Minibinder design against a Streptomyces TraR/DksA family regulator

The starting design is a 68-residue minibinder with two strands and two helices, set against a Streptomyces transcriptional regulator of the TraR/DksA family. All structures and outcomes here are computed, and none has been tested by experiment.

Target: MDDTRGRFAACDRQIPAWTGTVGPGWASLLDKLHRDLLALDPGYRIESFAVKFGGLRITVADRFENGEFDGEFADRATALTDAAETASENTCDECGAPGRIRLRGDGQHVWMQARCEPCRTTVPSSPAPVSTGTDPA

Starting design: QEFRFKPGYVSEEQALFVAYLYKPFDKSVRRYARRNGIKYNDEELEDFIDREFLRLVNKFPGIRIELV

Folding the sequences together gives this model.
Amino acid sequence: MDDTRGRFAACDRQIPAWTGTVGPGWASLLDKLHRDLLALDPGYRIESFAVKFGGLRITVADRFENGEFDGEFADRATALTDAAETASENTCDECGAPGRIRLRGDGQHVWMQARCEPCRTTVPSSPAPVSTGTDPA
Amino acid sequence: QEFRFKPGYVSEEQALFVAYLYKPFDKSVRRYARRNGIKYNDEELEDFIDREFLRLVNKFPGIRIELV
């Protein structure tokens, strides 16, 4: 048995651990990122996962082989996260339609969020769950 | 933690420019820390990055951001 469950111990540090922390409109692009990262390295780990200025900011933990930095892995992982980050900036985080980074405000603060035009005015940015109809997958 | 802009202190173009600066700043700091063996947990490193970015951006007139 050359595959141990311990070698996949990074699954709680993989993309699915964070999908619920962002809007449902980004679920598809995060699923694609997860699959691409698994194909690159089934044991990949996310070092950081955040939303900053309305877009995803994701870093994959570096790999070292015999104490040497694995630059090829870093380059490939970075290309995948860059694509997902760019996709997030152009995808409505609520419904998943094409969108763009927009300014939102509440009179005291202005923040940024990726939204399509319909969701700019009809679906408020909310830290609480928003009840919506289920999108067909 | 998240960044916020003060009303009246930012145009959409300025906000997008600040957002454009954040990504390479964040990535460069993280790469430097890892390659030089500087040990931080994720929360500590994120806080350092965000507070240094805040300090640098708020030096420019007409731009006011804060962390909330």

The binder's first strand runs alongside target His109 to Met112, while its Phe3, Phe5, Val18, Ala19 and Tyr22 gather around target Phe53. Basic side chains on the first helix reach target Asp62, Asp82 and Glu85, and binder Glu46 and Asp50 pair with target Lys52. Each step makes replacements in the best design so far and is compared with it.

Step 1. Per the model, Leu45Arg with Glu46Lys probably lowers affinity sharply. Both sit on the second helix. Glu46 forms a salt bridge with target Lys52, whereas Lys46 only grazes target Glu47 and Ser48, and Arg45 finds no lasting partner. The charge reversal is the likely cause, though it is not tested alone.

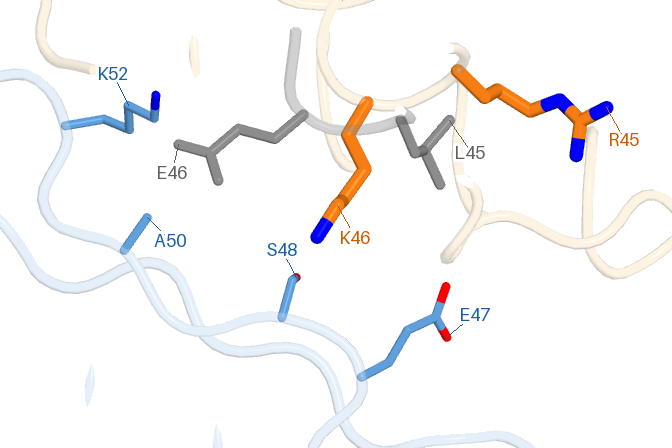
Leu45Arg and Glu46Lys near target Glu47 and Lys52, with old side chains gray, new ones orange and target residues blue. In every panel, a dashed line is a polar contact in that particular model; the description keeps to bonds found in a majority of the models.

Step 2. Pro7His, in the loop after the first strand, is likely on par with the starting design. Proline rests against target Gln108 and His109. Histidine shifts toward Gly107 and, having the amide hydrogen that proline lacks, makes a backbone hydrogen bond with Gln108. That bond seems insufficient by itself.

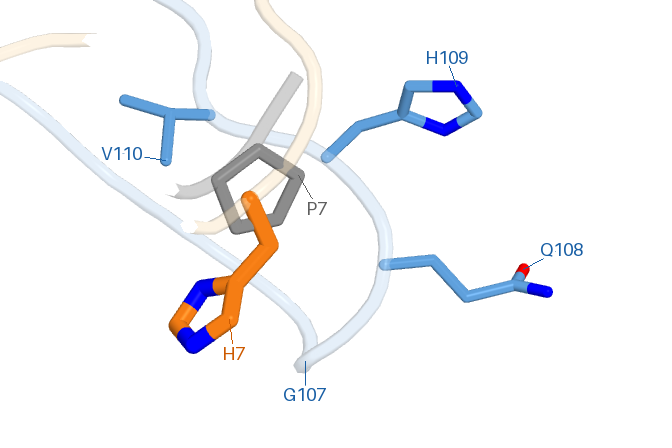
Pro7His beside target Gly107, Gln108 and His109.

Step 3. The Asp42Glu variant's predicted engagement with the target remains steady. Both acids, on the second helix, touch target Ser48. The longer one also brings its negative charge near target Glu47, at no evident cost.

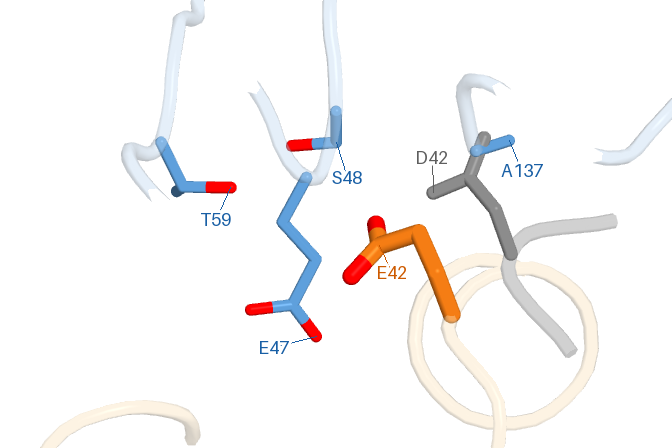
Asp42Glu near target Glu47 and Ser48.

Step 4. Next is Phe3Trp with Arg4Leu, on the first strand, a pair predicted to hurt binding badly. Leu4 keeps arginine's contacts with target His109 and Trp111. Trp3 holds target Phe53 but loses Lys52, and binder Gln1 loses its hydrogen bond to that lysine, suggesting that the larger ring fits poorly.

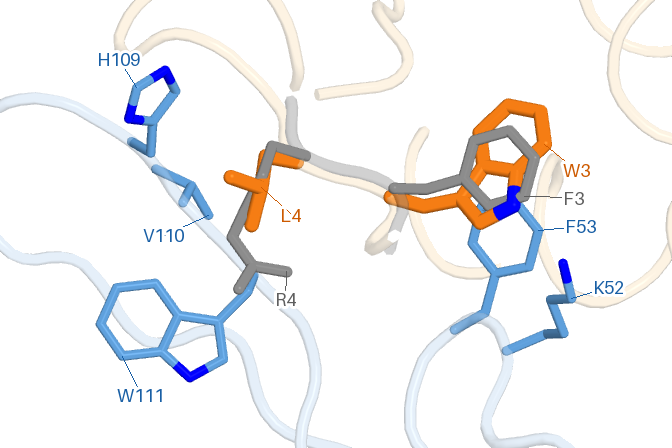
Phe3Trp and Arg4Leu with target Lys52, Phe53, His109 and Trp111.

Step 5. For Arg34His, on the first helix, computed affinity stays about level. A hydrogen bond to target Asp62 takes the place of a salt bridge, and binder Tyr40 picks up target Glu47. A full positive charge appears optional here.

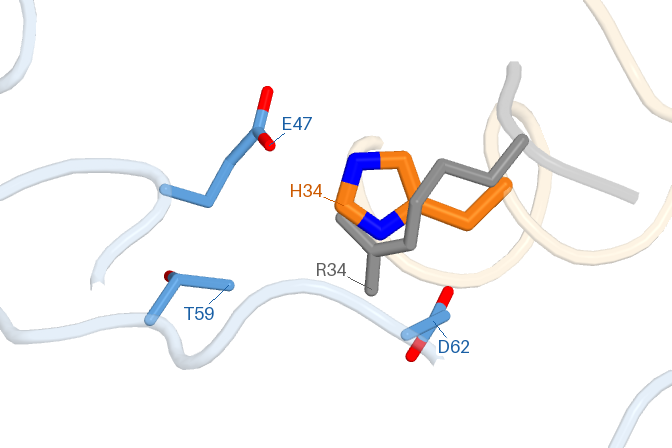
Arg34His near target Asp62.

Step 6. Put simply, Phe3Trp alone is expected to make the binder stick far less tightly. Again position 3 and binder Gln1 lose their contacts with target Lys52. Tryptophan is thus enough to explain step 4, and the effect of Arg4Leu remains unknown.

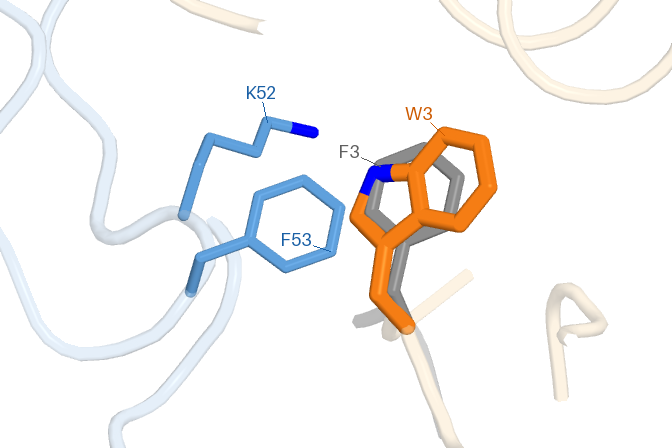
Phe3Trp against target Lys52 and Phe53.

Step 7. Leu16Arg with Glu46Trp probably lowers affinity, according to the model. On the first helix, Leu16 lies against target Ile101 and Met112. Arginine trades that hydrophobic contact for a hydrogen bond to the Ile101 backbone and sits near the like charge of target Arg100. Trp46 touches target Ser48 and Lys52 but cannot form a salt bridge. Either replacement could be responsible.

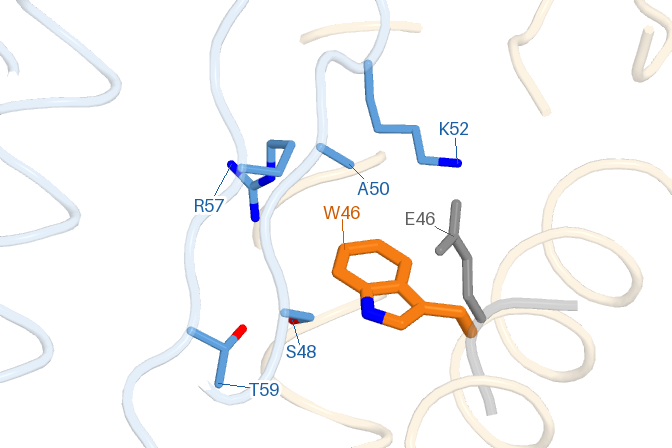
Glu46Trp near target Ser48 and Lys52.

Step 8. Phe3Met likely gives a poorer binder, though the drop is smaller than with tryptophan. Methionine also keeps target Phe53 and loses Lys52. Hydrophobicity alone seems inadequate, and phenylalanine's flat, compact ring may be what lets it reach both.

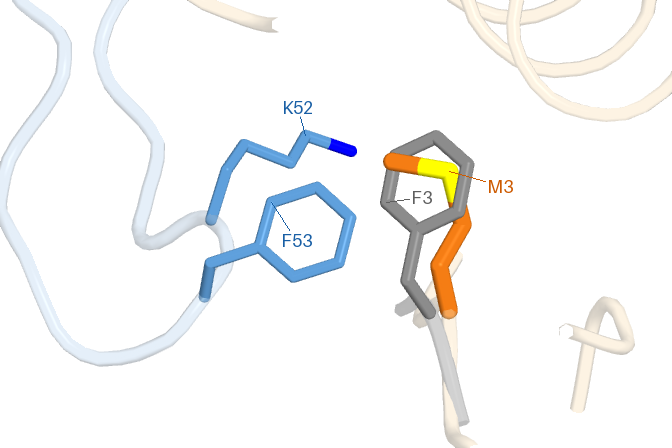
Phe3Met against target Lys52 and Phe53.

Step 9. With Pro7Ser and Leu16Phe, modelled engagement intensifies, and both are carried forward. Ser7 hydrogen-bonds to the target backbone from Gly107 to His109, going beyond what histidine manages. Phe16 keeps leucine's contacts with target Ile101 and Met112 and adds Leu103. A better anchored loop and a fuller hydrophobic patch are both plausible causes, and the pairing leaves the credit unassigned.

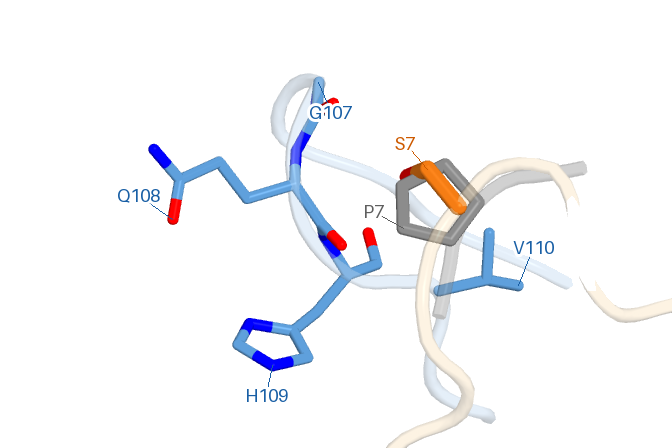
Pro7Ser beside target Gly107, Gln108 and His109.

Step 10. Consider Gln1Phe with Lys23Ser, which is predicted to hurt binding. At the binder's N-terminus, the hydrogen bond to target Lys52 gives way to a glancing touch. On the first helix, Ser23 hydrogen-bonds to target Arg57 but gives up lysine's salt bridge with Glu85. Either loss may matter.

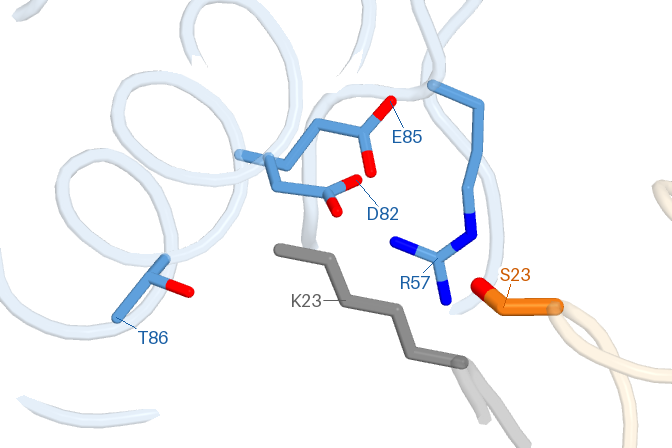
Lys23Ser near target Arg57, Asp82 and Glu85.

Step 11. For Phe3Tyr with Arg4Glu, predicted affinity falls steeply. Tyr3 retains target Lys52 and Phe53, but Glu4 hardly reaches target His109 and Trp111, against which arginine lies. This points toward position 4, although binder Gln1 also loses its hydrogen bond and tyrosine cannot be cleared.

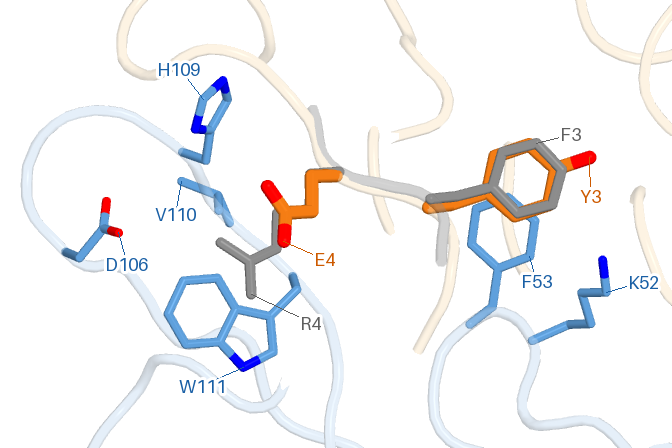
Phe3Tyr and Arg4Glu with target Lys52, Phe53, His109 and Trp111.

Step 12. In short, Arg34Val is expected to leave the binder sticking about as before. Valine gives up the salt bridge with target Asp62 and the contact with Phe69. Together with step 5, this suggests that position 34 contributes little.

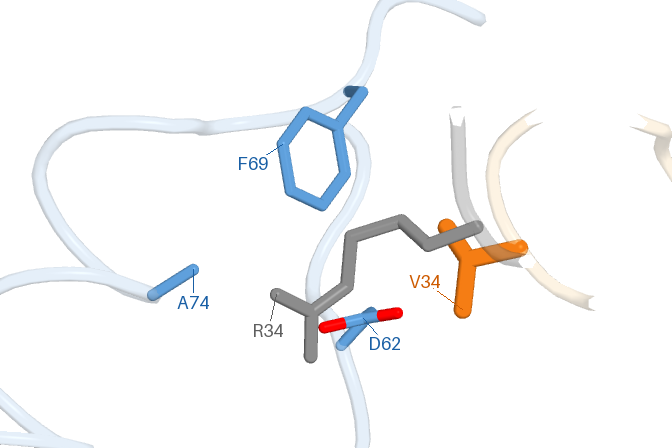
Arg34Val near target Asp62 and Phe69.

Step 13. Per the model, Ala19Arg with Tyr40Arg probably boosts affinity, and both are kept. On the first helix, Arg19 retains alanine's contacts with target Phe53 and Met112, adds Ile101, hydrogen-bonds to the Phe53 backbone and forms a salt bridge with Glu89. Its long stem and charged tip suit this mixed surface. In the loop between the helices, Arg40 loses tyrosine's hold on target Glu47 and finds no stable substitute. The contacts favor Arg19 as the cause, without isolating it.

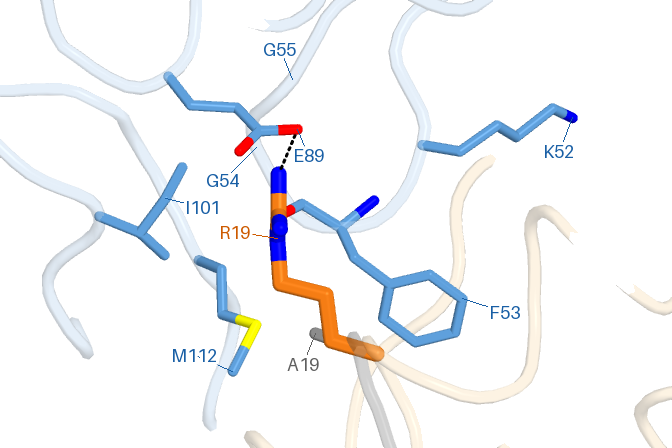
Ala19Arg among target Phe53, Glu89, Ile101 and Met112.

Step 14. Glu12Pro with Asp26Lys, both on the first helix, is likely on par with the best design so far. Pro12 touches target Leu103 as glutamate does. Lys26 forfeits a salt bridge with target Arg57, while binder Tyr22 gains contact with that arginine. The bridge may be dispensable, or its loss offset.

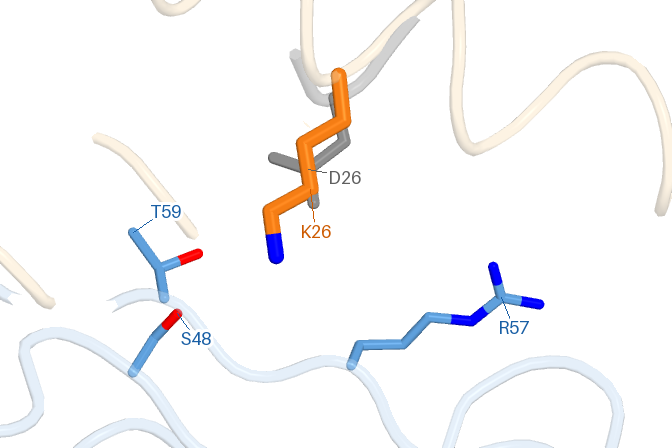
Asp26Lys near target Ser48, Arg57 and Thr59.

Step 15. The Asp42Pro variant's engagement likely intensifies in the model, and it becomes the best design so far. By now Asp42 forms a salt bridge with target Arg13 but also sits against the like-charged Glu47. Proline drops the bridge and touches Glu47 without repulsion. Removing the charge, which Asp42Glu retains, may explain the gain, and proline may also steady the start of the helix.

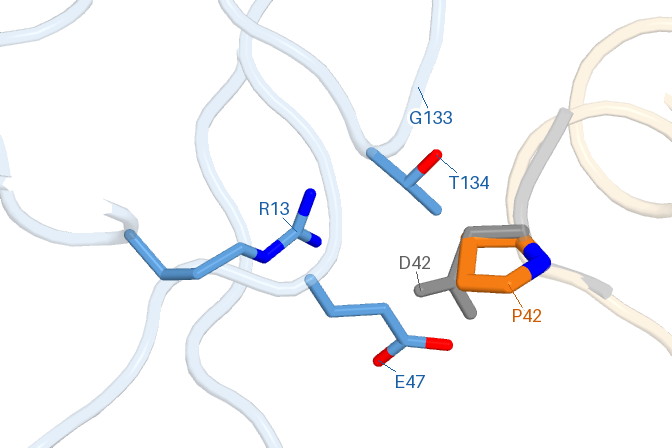
Asp42Pro near target Arg13, Glu47 and Thr134.

Step 16. Take Phe5Met with Tyr22Pro, which is predicted to hurt binding severely. Phe5 touches target Phe53 and pairs its backbone with Val110, while Tyr22 lies against target Lys52 and Phe53. The variant cannot be placed reliably on the target, so its contacts are unknown. Losing both rings and putting proline mid-helix are plausible causes.

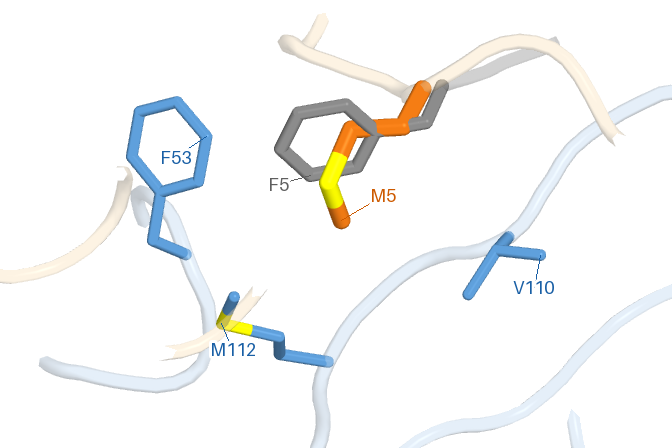
Phe5Met with target Phe53, Val110 and Met112.

Step 17. For Arg19Ile with Val68His, computed affinity falls sharply. Ile19 keeps the hydrophobic contacts with target Phe53, Ile101 and Met112 but loses the Glu89 salt bridge and the hydrogen bond to the Phe53 backbone. His68, ending the second strand, meets target His109 more fully than valine does. Arginine's polar tip probably matters, although His68 could share the blame.

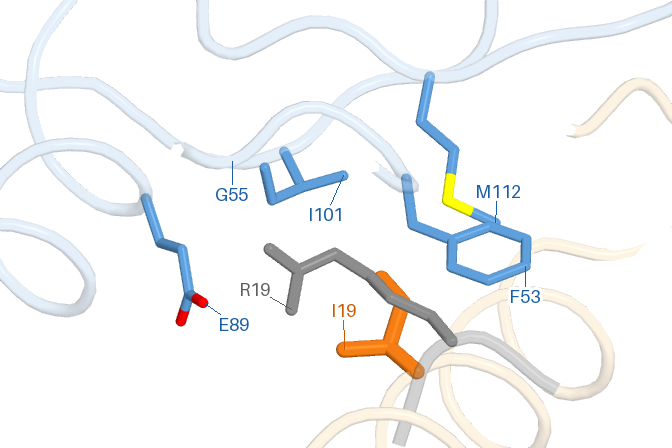
Arg19Ile among target Phe53, Glu89, Ile101 and Met112.

The best design overall comes from step 15 and carries Pro7Ser, Leu16Phe, Ala19Arg, Tyr40Arg and Asp42Pro. It is predicted to bind far better than the starting design, with a confidently modelled interface.

Final design: QEFRFKSGYVSEEQAFFVRYLYKPFDKSVRRYARRNGIKRNPEELEDFIDREFLRLVNKFPGIRIELV

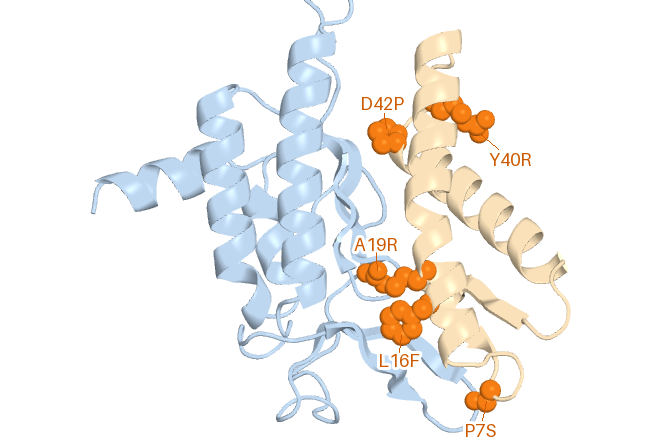
The final complex, with the target pale blue, the binder pale orange and side chains that differ from the start as orange spheres.

The predictions favor a binder that surrounds target Phe53 with aromatic side chains at positions 3, 5 and 22, with phenylalanine at 3 the most clearly supported. They also favor Arg4 along target His109 and Trp111, a small polar residue at 7 for the Gly107 to His109 backbone, and a large hydrophobic one at 16 for Ile101 and Met112, though these rest on paired replacements. With the same caveat, they favor Arg19 reaching target Glu89, a lysine at 23 facing Asp82 and Glu85, and an acid at 46 facing Lys52. Proline is preferred to an acid at 42, beside target Glu47, while position 34 is tolerant. They disfavor tryptophan or methionine at 3 and, less directly, an acid at 4, positive charge at 16 or 46, a purely hydrophobic side chain at 19 and proline in the middle of the first helix.